# Side-chain chemistry of a minibinder against a ribosomal subunit interface protein

This site on the ribosomal subunit interface protein from Bacteroidales poses a problem of mixed chemistry. The target's nonpolar V34, I57, P58, L62 and M86 lie among acidic loop residues and a helix rich in lysine and arginine. Covering such a surface displaces water from hydrocarbon, which is favorable, but also from charges, which can be costly.

Target sequence: MEIRLKALKFDASEKLAAFVEKKVARLAKFFDGVAQEAEVSLEDCKEGKKAKIQIGIPGDTLIIERVADTFENAVTACVDAMKEKMTRAKERKYDK

Starting binder, a helical protein of 63 residues: PSPAERREMAMLRARAIELMRIIMRRKGTPDPEEKIAGYLKIFDKMTLEEADMLVAVLDERVQ

Co-folded model of the target and the binder:
């Protein structure tokens, strides 16, 4: 899964970029070869630090957006929500 | 692949097409059948486990 980082109207530090790449790379095992790419967008908004993760799959683009007090926390919230979404999809299939 | 696995792949393929049409109609995607044909080239290279996961994710999206 290829990962692209887009920081809107600011320069993401090397440390922040590495954190994002590491966190988002953890999603690869939940997609099991289905996802081709991920794009992470970071924006400093009035309501806080916003992160949006977009993952391309055949037939759709999965999008999760979260706001937190830091970009790191916003990205973590997005990653956790995406993992839960994938787990729920698998559980629904196999619980039947 | 076994005959049972081929049948399962065929059923997953049909379901994937149905789900992709629903998603693309909701989004107003232009030329949906052309895009679906492209995605099926990727689908047809998937293992059964990968195809099963894709259909589960698309189904969740439609819900």

All structures here are predicted, and every binding outcome is computed from their interfaces rather than measured. Each variant is made from, and compared with, the best sequence so far, called the working design.

## 1. D52E

The edit D52E, in binder helix 3, leaves predicted affinity about level. Either acid pairs with target K93, but glutamate drops the hydrogen bond to target Y94, apparently at little cost. The binder keeps D52.

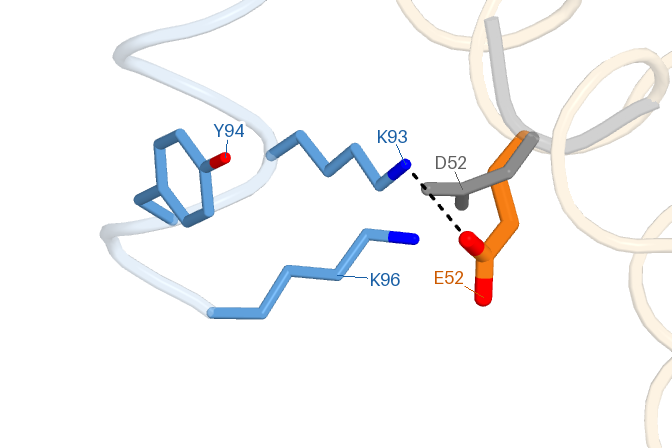
D52E beside target K93 and Y94, with the old side chain gray, the new one orange and target residues blue. Throughout, dashed lines are the polar contacts of just the one model drawn; a bond that most other predictions lack is treated as absent in the text.

## 2. L12F

Predicted affinity falls with L12F, in helix 1. Both side chains only graze target K93, so the contacts do not explain the loss.

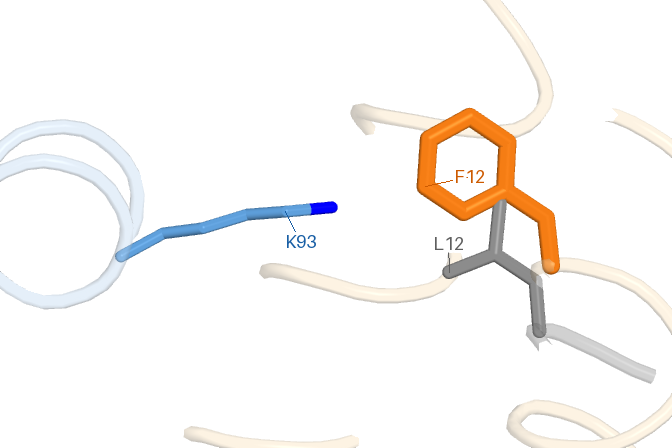
L12F near target K93.

## 3. I23Q, Y39N and L54F

Combining I23Q, Y39N and L54F, one in each helix, gives a large predicted loss, and the variant cannot be placed reliably. Originally, binder I23 touches target D60, binder Y39 covers target P58 and G59, and binder L54 meets target V34, I57 and P58. Lost nonpolar surface or crowding could be responsible, but the edits cannot be separated.

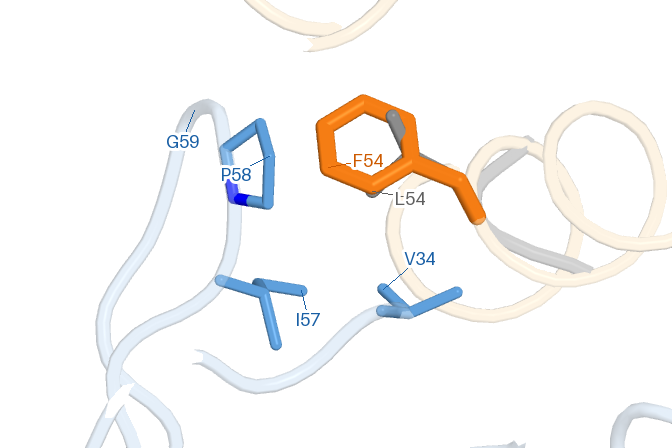
L54F laid onto the earlier design's pose, with target V34, I57, P58 and G59.

## 4. E60K

Reversing a helix 3 charge with E60K brings a predicted loss. The glutamate rests against target A89 and forms a salt bridge with target R92. The lysine variant's position is uncertain, though repulsion from that arginine is a plausible cause.

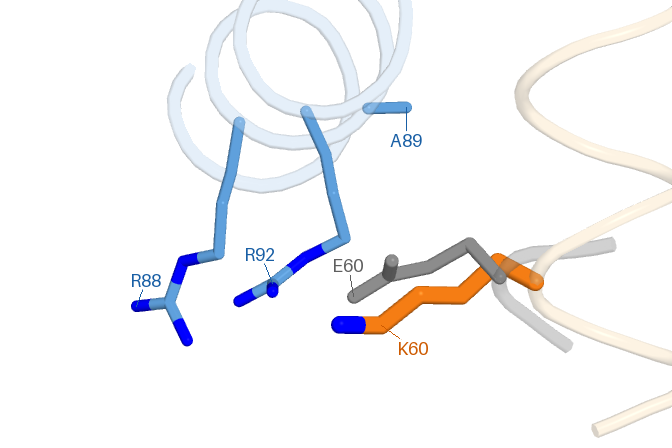
E60K with target R88, A89 and R92.

## 5. E50Q

With E50Q, in helix 3, predicted affinity rises. Glutamate scarcely reaches the target's D32–V34 loop, whereas glutamine hydrogen-bonds to the backbone of target D32 and lies against G33 and V34. Nearby, binder M46 gains contact with target V34 as binder M53 loses it. A neutral hydrogen-bond donor probably suits this acidic loop better than a carboxylate. Q50 enters the working design.

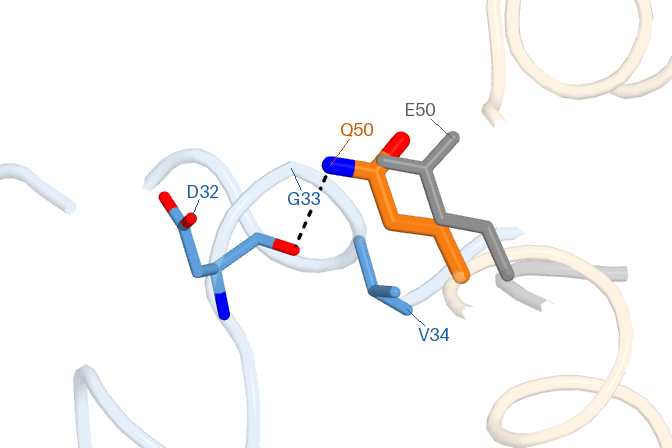
E50Q beside target D32, G33 and V34.

## 6. R61Q

Near the end of helix 3, R61Q yields a predicted gain and is carried forward. Arginine forms a salt bridge with target D60; glutamine instead hydrogen-bonds to target D60 and K85 and touches L62. An amide can both donate and accept, which may suit a position between opposite charges.

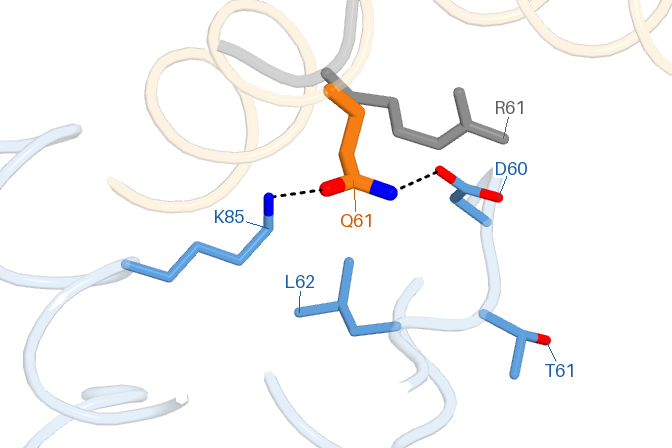
R61Q with target D60, L62 and K85.

## 7. M53F

M53F, in helix 3, makes no appreciable difference to predicted affinity. Methionine touches target M86, and the ring also reaches target F31, V34 and K90. Broader contact alone is evidently insufficient, and methionine stays.

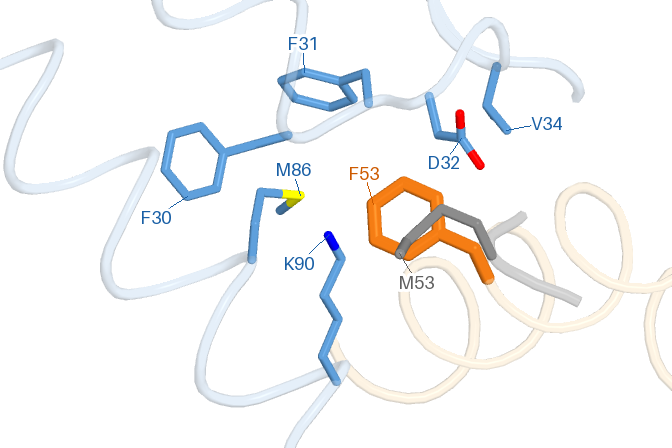
M53F among target F31, V34, M86 and K90.

## 8. L58P

Predicted affinity falls steeply with L58P. The leucine lies against target G59, while the proline variant has no dependable placement. Proline lacks a backbone amide hydrogen and probably disrupts helix 3.

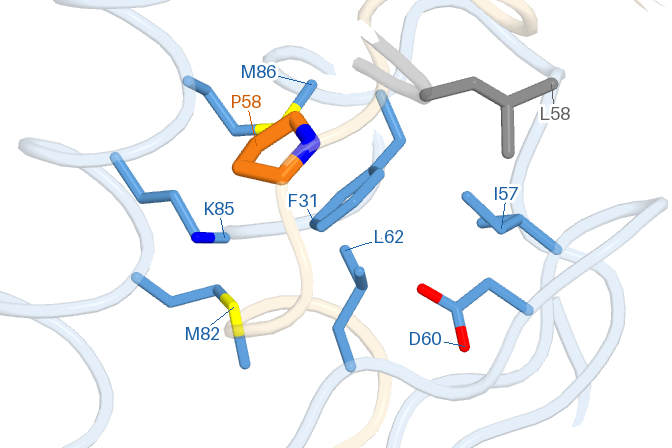
L58P laid onto the earlier design's pose, with target I57, D60, L62 and M86.

## 9. V57Y

A large predicted loss follows V57Y, in helix 3. Valine sits against target I57, L62 and M86. Tyrosine keeps these neighbors, reaches target K85 and hydrogen-bonds to target D60. However, binder Q61 loses its own bond to that aspartate, and binder I23 and L54 part from target D60 and V34, respectively. The bulky ring seems to displace neighboring interactions.

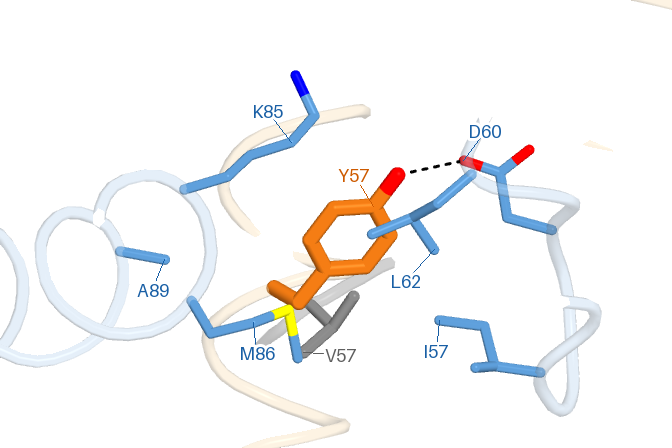
V57Y with target I57, D60, L62, K85 and M86.

## 10. E60R

The edit E60R lowers predicted affinity. Arginine touches target R88 but replaces the salt bridge to target R92 with a like-charge encounter, and binder Q61 loses its bond to target K85. Together with E60K, this suggests that positive charge is unwelcome here.

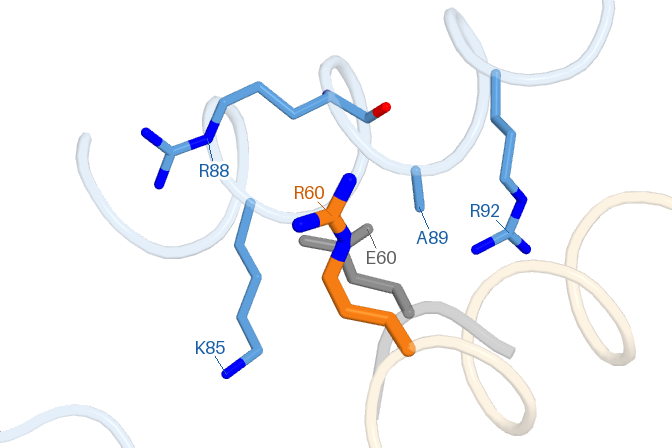
E60R beside target K85, R88, A89 and R92.

## 11. E60Y

At the same position, E60Y produces a predicted gain. Tyrosine gives up the salt bridge, but lies along target K85, R88, A89 and R92 and hydrogen-bonds to R88. Binder D52 gains a backbone hydrogen bond with target K93, binder Q63 bonds to target R92, and binder M53 reaches target F31. Contact with the long basic side chains can apparently replace charge pairing. Y60 joins the working design.

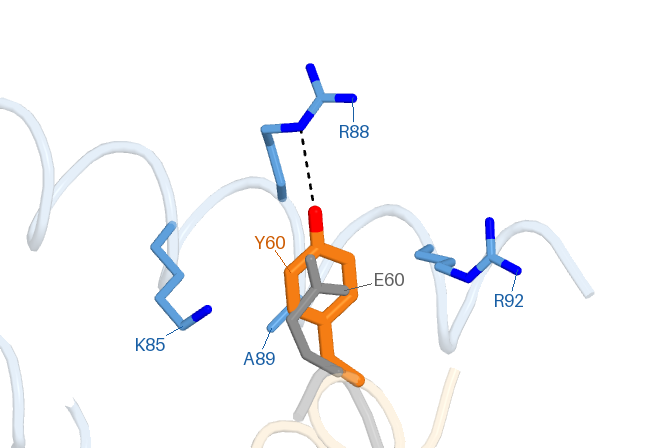
E60Y beside target K85, R88, A89 and R92.

## 12. M24Y, A56L and Q63F

When M24Y in helix 1, A56L in helix 3 and the terminal Q63F come together, predicted affinity falls sharply. Beforehand, binder M24 skims target G59, binder A56 touches target K93, and binder Q63 bonds to target R92. No trustworthy arrangement emerges afterward. Added bulk may be at fault, though no single edit can be blamed.

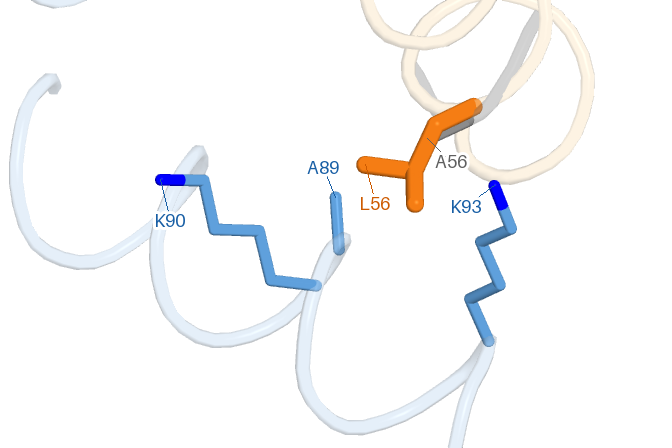
A56L with target A89, K90 and K93.

## 13. M53F alongside Y60

In the updated working design, M53F again leaves predicted affinity essentially unchanged. Methionine now already reaches target F31, V34, M86 and K90, and phenylalanine merely matches it. The edit is not kept.

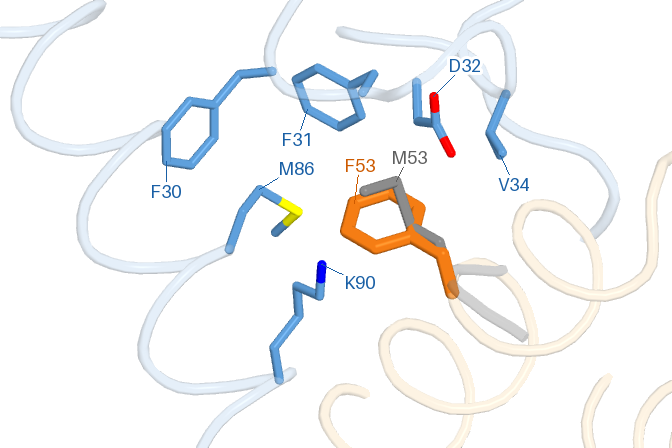
M53F with target F31, V34, M86 and K90.

## 14. Q61R

Restoring arginine through Q61R causes a large predicted loss. The salt bridge to target D60 returns, at the expense of glutamine's hydrogen bonds and its contact with target L62. Binder M53 also leaves target F31, and binder Q63 loses its bond to target R92. This reinforces the case for a neutral amide here.

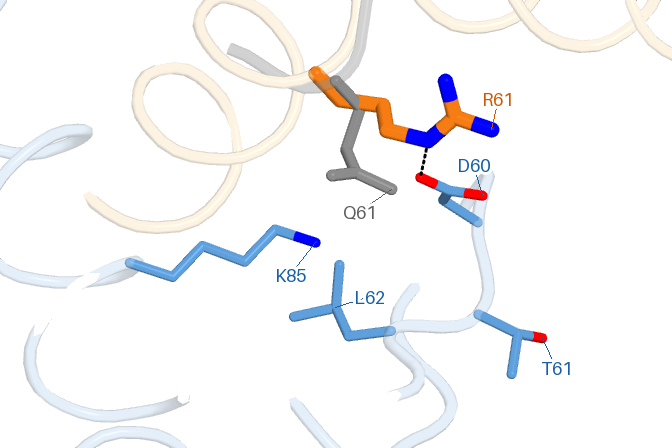
Q61R with target D60, L62 and K85.

## 15. I23M, Y60E and Q61Y

The variant carrying I23M, Y60E and Q61Y shows a steep fall in predicted affinity. It alters the isoleucine touching target D60, the tyrosine along the basic helix, and the glutamine linking target D60 and K85. Its binding geometry is unresolved. Losing the glutamine plausibly contributes, but that edit is not isolated.

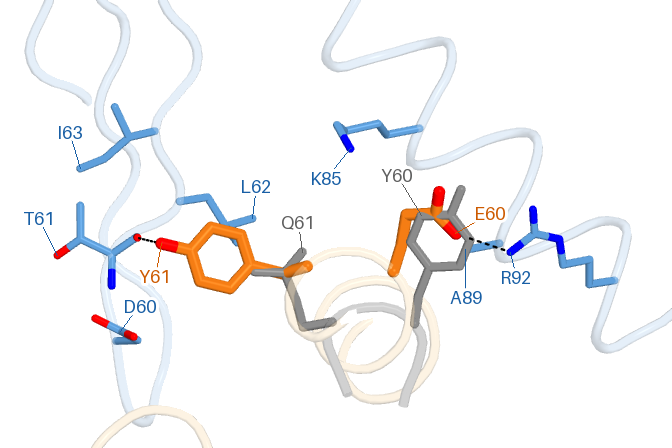
Y60E and Q61Y near target D60, L62, K85 and R92.

## 16. M53F, V57I and Y60D

Together, the helix 3 edits M53F, V57I and Y60D raise predicted affinity, and all are retained. Phenylalanine keeps methionine's partners, while isoleucine adds target F31 to valine's. Aspartate trades tyrosine's broad contact for salt bridges with target K85 and R92, still touching A89, although binder Q63 loses its bond to target R92. Fuller nonpolar packing and charge pairing may both help; M53F alone is neutral, and the other edits are untested singly.

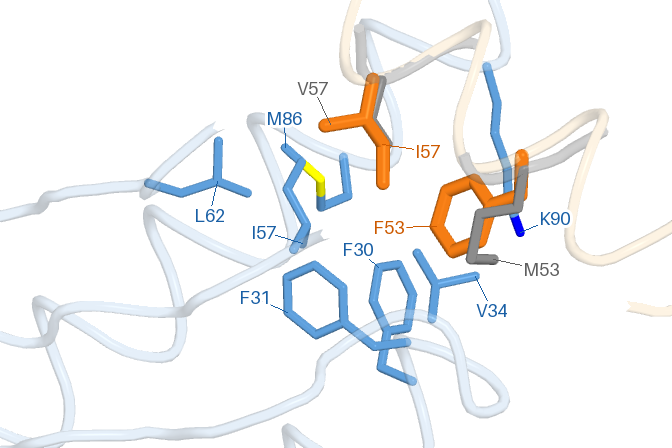
M53F and V57I among target F31, V34, I57, L62 and M86.

## 17. F53Y, L54K and I57E

F53Y, L54K and I57E jointly incur a large predicted loss. The original side chains cover target F31, V34, I57, P58, L62 and M86, and the variant finds no convincing position. Burying polar and charged groups on this patch is the likely penalty.

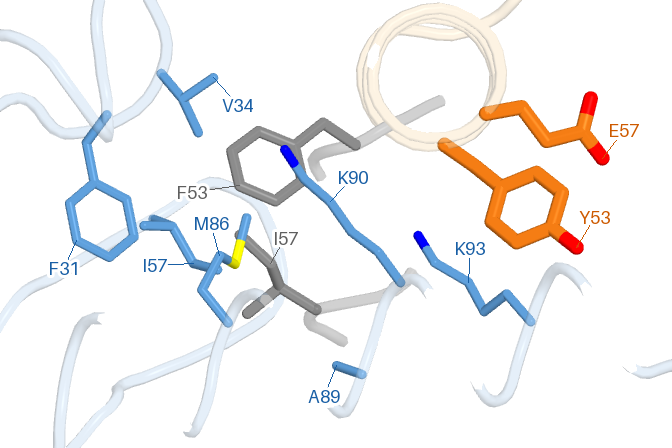
F53Y and I57E with target F31, V34, I57 and M86.

## The resulting design

The best design is variant 16, which carries E50Q, M53F, V57I, E60D and R61Q relative to the start. Its predicted affinity is far higher than the starting binder's, and its interface is modelled with confidence.

Final sequence: PSPAERREMAMLRARAIELMRIIMRRKGTPDPEEKIAGYLKIFDKMTLEQADFLVAILDDQVQ

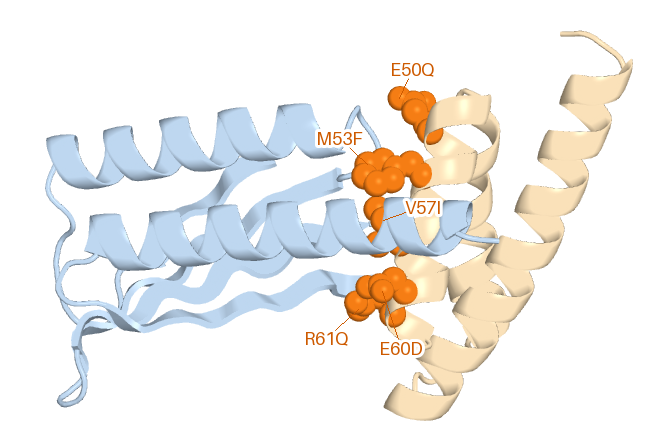
The final complex, with the target pale blue, the binder pale orange and side chains that differ from the start as orange spheres.

## What the predictions favor

Binder helix 3 carries most of the interface. The predictions favor a nonpolar center against the target's F31, V34, I57, L62 and M86: phenylalanine or methionine at binder position 53, leucine at 54, and isoleucine or valine at 57. Binder M20, Y39, I42 and M46 surround target P58, and binder K27 pairs with target D60, although their individual contributions are untested.

At the rim, the predictions favor glutamine at binder position 50, facing the backbone of target D32, and at 61, between target D60 and K85. Binder position 52 accepts either acid opposite target K93. Position 60 suits tyrosine or, in combination with binder F53 and I57, aspartate against the basic helix.

The changes to avoid in the binder are positive charge at 60, arginine at 61, tyrosine at 57, phenylalanine at 12, proline within helix 3 and, on the evidence of combined edits, charges in the nonpolar center.